Reshaping an antibody against an Ignavibacteria PIN domain protein

The surface this antibody covers, on a PIN domain-containing protein from Ignavibacteria, is mostly helical. One stretch mixes charged and hydrophobic side chains, while another carries a cluster of acidic ones and runs into a loop. All structures and binding outcomes here are computed predictions, and none comes from an experiment.

Target sequence: MGYLLDSNIIIYASKVENEYVREFIKLNSPFVSFVSVIEVMGFNFPKIEEKEFLEDFFQSAIIHLITNETIKKAVLLKQNKKIALGDSIIAATAIENNLTLVTHNTKDFNWIENLSILDPIKEQ

Starting antibody Fv: VH: EVKLEESGGGLVQAGGSMKLSCVASGFTFSNYIMNWVRQSPEKGLEWVAEIYSKRFNYATHYAESVKGRFSISRDDSRSTVYLQMNNLRAEDTGIYYCTRPPELFRDRETYWGQGTSVTVSS VL: DIVLTQSPASLAVSPGQRATISCRPSESVRNGRIISINWFQQKPGQPPKLLIYATSRLASGVPARFTGSGSGTDFSLNIHPMEEDDIAMYFCQQSNLYPYTFGGGTKLEIK

Structure prediction before any mutation:
């Protein structure tokens, strides 16, 4: 069973109070999209500890790059419904690689057929 | 101040059983992953077992050498982690440490107890 | 299991000089995880103490004369300048993949 994190979950993991998100990552070894590297590391971090966590996380992660299949699926998603470019690429990556998308923004993705979704924040 | 105190070690015959305890203080025990690590002169440091917090249904992982024989558990109301060791072998001899490992890429500290000695005689 | 091959088994270094300890994992990537190395120091009669995590990050209270580096299957701990307080056993560890594994250890002594 494989997981793909959306960008917001990665940011959540860097926050001190979200130890259970870090435990989820440790237990499940999730993948990331290249889009998340850009979205997350392009952010201005006020706390050095958060930046260091994210640097170490991405250095250890397997990053899925964009493929022609990713592009085709993302185009179809954007044709079906208004969806942000990053979200379309992340969803397409999850579908292409048969991964469960880990996100708290389930409403942004739950309309997508053939996409399994997990919200780690609503548990316990 | 974080403190981990192991107990329950001693001498035991091969094939026997023993239960180790580790009492924790100085932190909110129920939020943390806990580990057992052992050390012997022949094999050095060996990770033995890990137990997750309640949010992950106390998920457990074991070294291959102890799987099926050892069981890690915890009692959050007593801030205690346990290691039940069954069918003990000579190679299980060593000092057993209770640890709170660093969080994934976040903690700059790890905490270890002083260890409890386990000797398995034939 | 990921085997960590640590070398040398023992090393004697004069104070003020550089000590270098090598750790080589048997694999660099497995099950979607890239290996990183933690380093531990252990003095006689004490449990191990964390020095370096995530290959190169200093643990709390560890002096900057300890440095970790490496990638793939080639990692090292560097101590410069060497001090008497650094006499200890040193172990590398990976905790990216179950089962977690340790290197065989390096005994560091004063020459």

Numbering is sequential along each chain. At the start, VH CDR-H2 lies against target Y20 to L27, VL covers much of the region from target E52 to I62, and VH CDR-H3 reaches both. Each variant builds on the current lead, initially this design.

How does G to A at position 32 of VL stack up against the current lead? Prediction: Behind it. This CDR-L1 glycine only grazes target F31, S60 and I62, yet alanine leaves no reliably modelled complex. The loop may need glycine's backbone freedom.

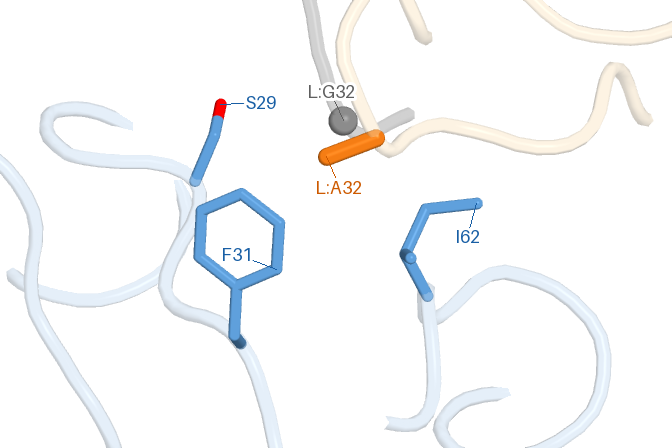
VL G to A at position 32 with target S29, F31 and I62 (old side chain gray, new orange, target blue). Each close-up shows one of several predicted models, with close polar atoms joined by dashes; only those that persist from model to model count as bonds in the text.

Does F to P at position 105 of VH disrupt association with the target? Prediction: No, association is promoted, and this becomes the current lead. Phenylalanine in CDR-H3 rests against target F53, D56, F57 and S60. Proline keeps F53 and meets S14, R22 and E49 instead, while the VH L104 backbone gains a hydrogen bond to target R22. Its rigid ring may favor a better-fitting loop shape.

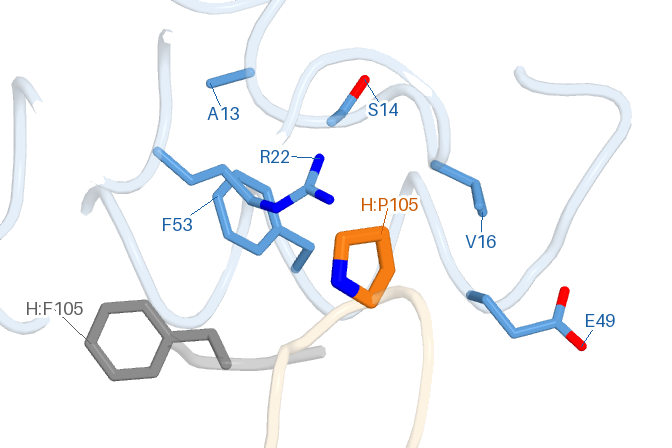
VH F to P at position 105, old binder overlaid on the new pose, with target S14, R22, E49 and F53.

Would Y to R at position 52 of VH hurt the binder's grip? Prediction: Yes, it would weaken binding greatly. The CDR-H2 tyrosine lies against target E23, K26 and L27, whereas arginine yields no dependable placement. A flexible, positive side chain probably substitutes poorly for a ring beside that lysine.

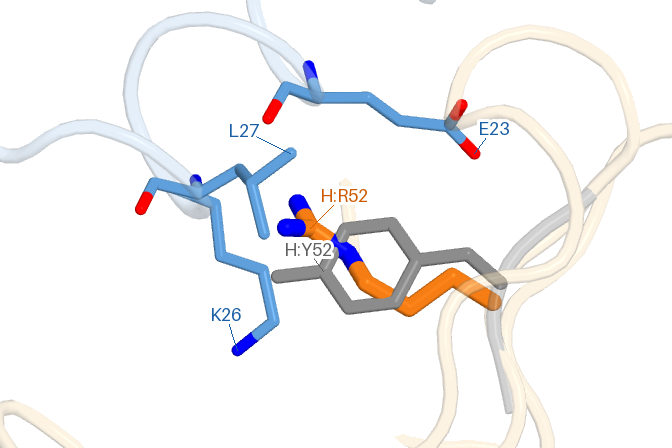
VH Y to R at position 52, overlaid on the earlier pose, with target E23, K26 and L27.

Would V to Y at position 29 of VL be preferred over the current lead? Prediction: No, they bind about equally, so valine stays. The larger CDR-L1 side chain turns a glancing contact with target I62 into real packing, without evident benefit.

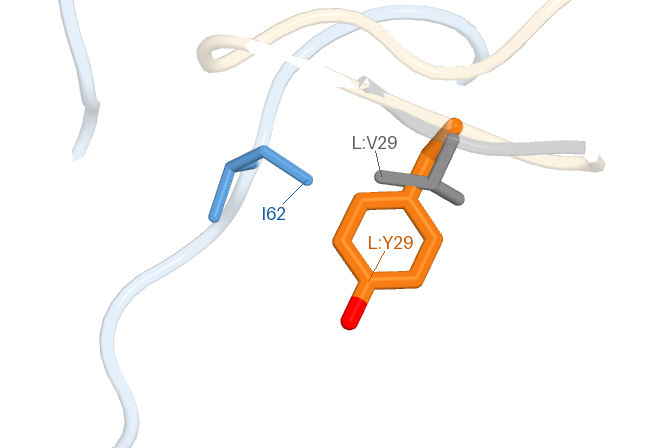
VL V to Y at position 29 with target I62.

Is E to Y at position 103 of VH likely to strengthen binding? Prediction: No, it probably weakens it sharply. This CDR-H3 glutamate touches target E19 and forms a salt bridge with target R22. Tyrosine cannot supply that charge, which may explain why its complex is uncertain.

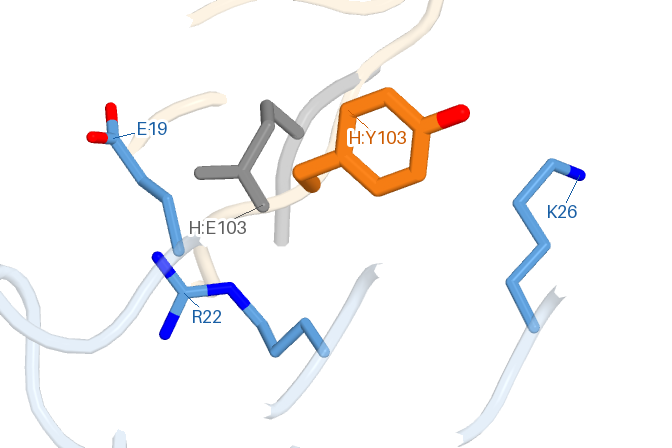
VH E to Y at position 103 with target E19, R22 and K26.

How does F to R at position 56 of VH compare with the current lead? Prediction: Far behind it. The CDR-H2 ring covers target Y20, E23, F24 and L27. Arginine gives no convincing bound structure, plausibly because this largely hydrophobic patch accommodates its charge poorly.

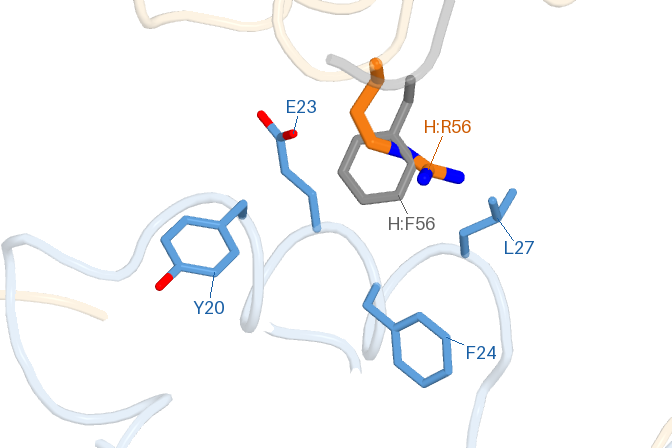
VH F to R at position 56 with target Y20, E23, F24 and L27.

Does P to H at position 105 of VH disrupt association? Prediction: Yes, severely. Proline nestles among target S14, R22, E49 and F53, but the histidine variant cannot be placed with confidence. Like the original phenylalanine, histidine is bulkier and constrains the backbone less, and either could matter.

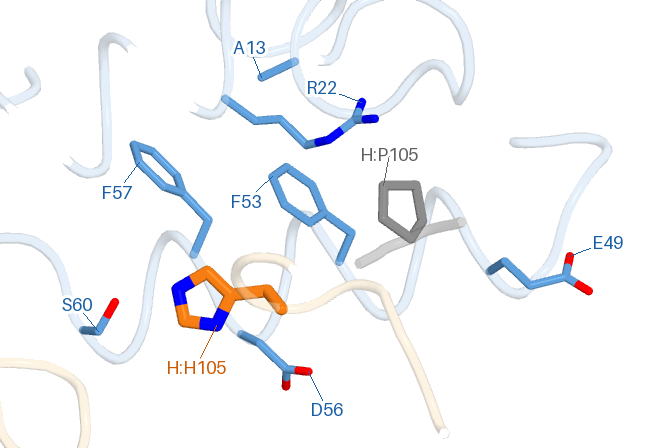
VH P to H at position 105, overlaid on the earlier pose, with target residues including R22, E49 and F53.

Would R to I at position 106 of VH hurt the grip? Prediction: Yes, it would weaken binding greatly. This CDR-H3 arginine leans on target V16 and pairs with target E19. Isoleucine leaves the binding mode unresolved, suggesting that the salt bridge outweighs any repulsion from nearby target R22.

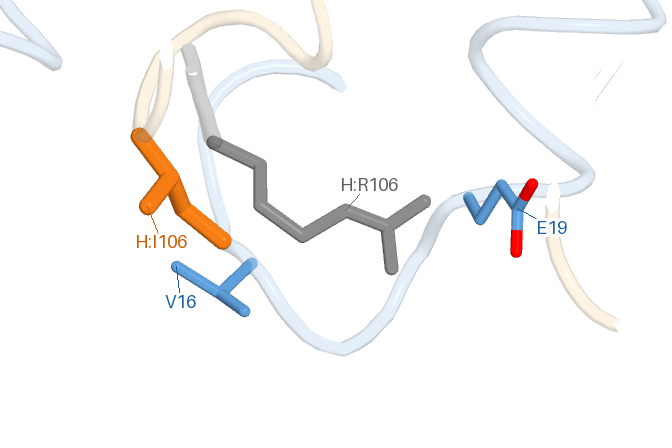
VH R to I at position 106 with target V16 and E19.

Would E to G at position 103 of VH be preferred for engaging the target? Prediction: No, the current lead binds far better. Glycine removes the side chain that meets target E19 and R22, and no reliable complex emerges. With both a large and a tiny replacement faring badly, the lost salt bridge is the likely common cause.

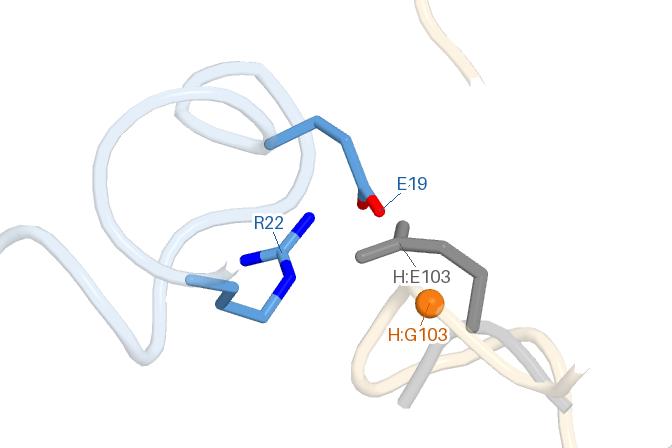
VH E to G at position 103 with target E19 and R22.

Are I to S at position 34 and R to H at position 57, both in VL, likely to strengthen binding? Prediction: No, together they probably weaken it sharply. I34 in CDR-L1 contacts target S60 and I62, with a backbone hydrogen bond to S60. R57 in CDR-L2 forms salt bridges with target E52, E55 and D56. The variant has no trustworthy placement, and the two mutations' effects cannot be separated.

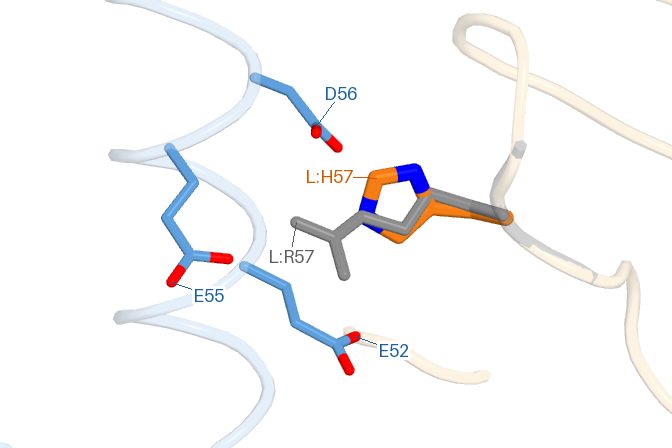
VL R to H at position 57, overlaid on the earlier pose, with target E52, E55 and D56.

How does I to K at position 34 of VL stack up? Prediction: Ahead of the current lead, which it replaces. Isoleucine's packing and backbone hydrogen bond give way to faint contacts with target Q59 and S60, and VL R33 stops packing against target S29. These contacts do not explain the gain.

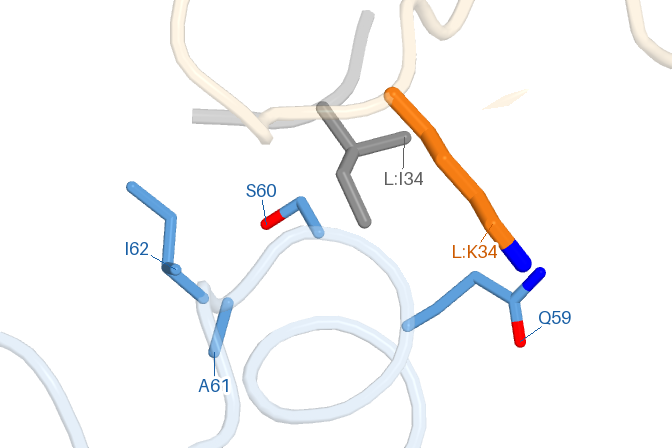
VL I to K at position 34 with target Q59, S60, A61 and I62.

Does R to G at position 57 of VL disrupt association? Prediction: Yes, severely. Arginine bridges target E52, E55 and D56, while glycine makes no lasting contact. The antibody shifts and VH S53 loses its backbone hydrogen bond to target E23, suggesting that the arginine acts as an anchor.

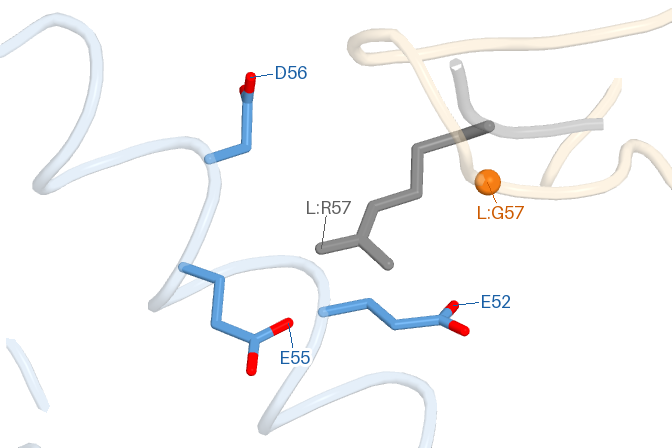
VL R to G at position 57 with target E52, E55 and D56.

Would N to D at position 31 and Y to L at position 52, both in VH, hurt the grip? Prediction: Yes, they would weaken binding greatly. N31 in CDR-H1 hydrogen bonds to target E19, and Y52 rests on target E23, K26 and L27. Neither replacement holds a steady contact. The antibody moves, and VH I33 loses target E23 and K26 while VH L104 picks up target E49, E52 and F53. Charge repulsion, loss of the ring, or both could be responsible.

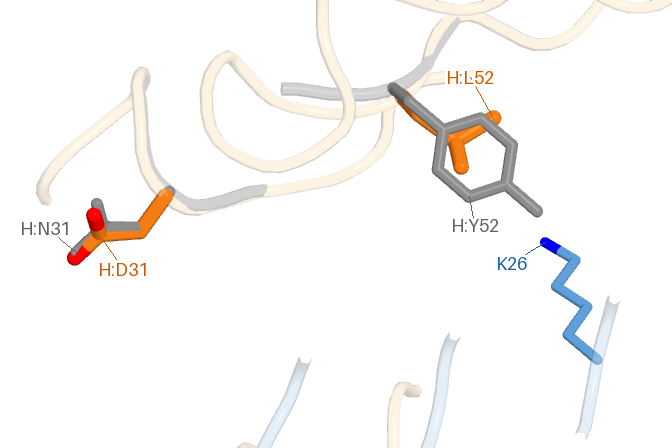
VH N to D at position 31 and Y to L at position 52, old binder overlaid on the new pose, with target K26.

Would R to F at position 57 of VL be preferred? Prediction: No, the current lead binds far better. Phenylalanine still touches target E52 but cannot form salt bridges with the acidic cluster. New contacts elsewhere, including a hydrogen bond from VH Y52 to the target L27 backbone, apparently cannot compensate.

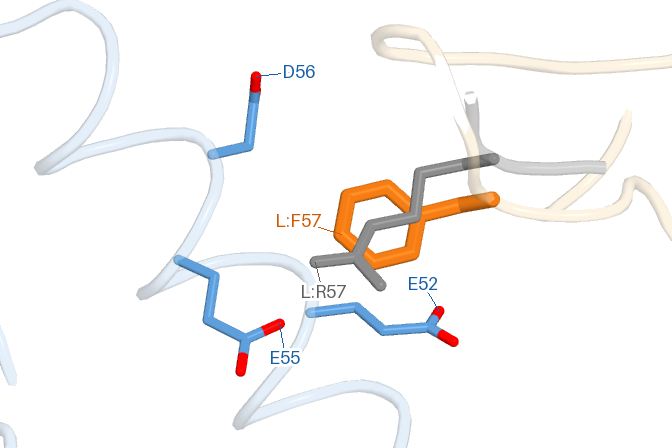
VL R to F at position 57 with target E52, E55 and D56.

Is R to N at position 57 of VL likely to strengthen binding? Prediction: No, it probably weakens it sharply. Asparagine also keeps contact with target E52 and loses the salt bridges. Polarity alone seems insufficient, pointing to a need for arginine's charge and reach.

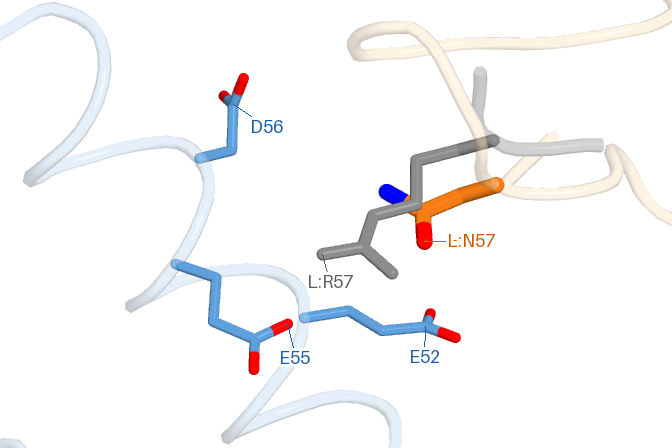
VL R to N at position 57 with target E52, E55 and D56.

How does L to R at position 104 of VH compare with the current lead? Prediction: Behind it. The CDR-H3 leucine's backbone hydrogen bonds to target R22, whereas arginine merely brushes target V16 and R22. VH S53 also loses its bond to target E23. Added positive charge beside target R22 may unsettle the loop.

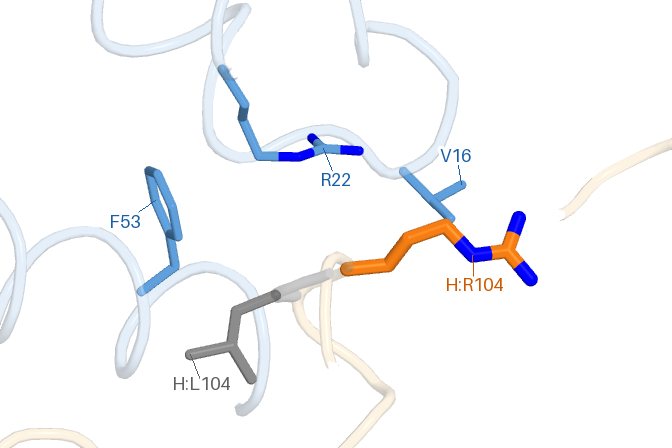
VH L to R at position 104 with target V16, R22 and F53.

Do F to L at position 56 and E to D at position 109, both in VH, disrupt association? Prediction: No, association is promoted, and both are kept. Leucine retains target Y20 and E23 but releases F24 and L27, while neither residue at VH position 109 steadily contacts the target. The antibody shifts, gaining hydrogen bonds from VH S53 to target E19 and VH H61 to target E23, and losing the salt bridge between VH E50 and target K26. Neither mutation can be credited alone.

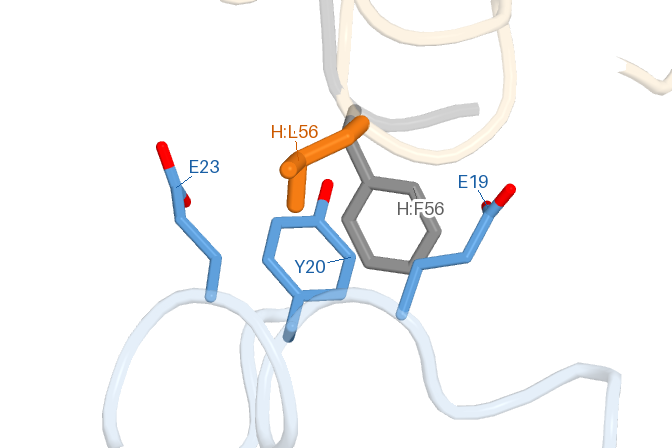
VH F to L at position 56, old binder overlaid on the new pose, with target E19, Y20 and E23.

This variant is the best overall, with a confidently modelled interface and far better predicted binding than the start. It carries VH L56, P105 and D109, plus VL K34.

Final sequence: VH: EVKLEESGGGLVQAGGSMKLSCVASGFTFSNYIMNWVRQSPEKGLEWVAEIYSKRLNYATHYAESVKGRFSISRDDSRSTVYLQMNNLRAEDTGIYYCTRPPELPRDRDTYWGQGTSVTVSS VL: DIVLTQSPASLAVSPGQRATISCRPSESVRNGRKISINWFQQKPGQPPKLLIYATSRLASGVPARFTGSGSGTDFSLNIHPMEEDDIAMYFCQQSNLYPYTFGGGTKLEIK

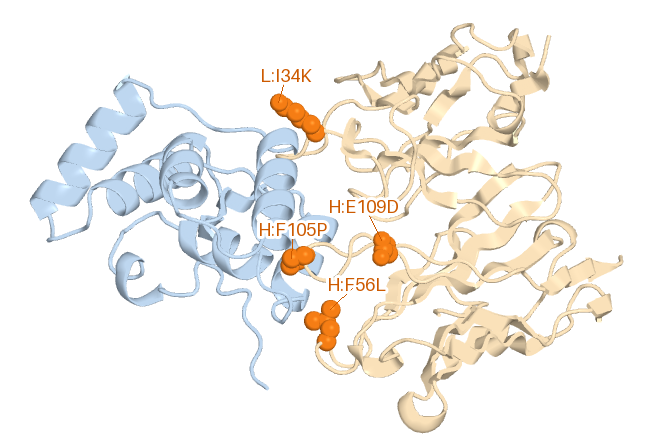
The final complex, with the target pale blue, the binder pale orange and mutated side chains as orange spheres.

The predictions favor a binder that matches this target's charges: VL R57 at the acidic cluster around target D56, VH E103 against target R22, and VH R106 against target E19. Around these, they favor compact, rigid VH P105 by target F53, aromatic VH Y52 by target E23, and a hydrophobic residue at VH position 56 by target Y20. In VL CDR-L1, they prefer glycine at position 32 and lysine at position 34. They argue against neutralizing any of the three charged anchors or introducing arginine at VH positions 52, 56 or 104.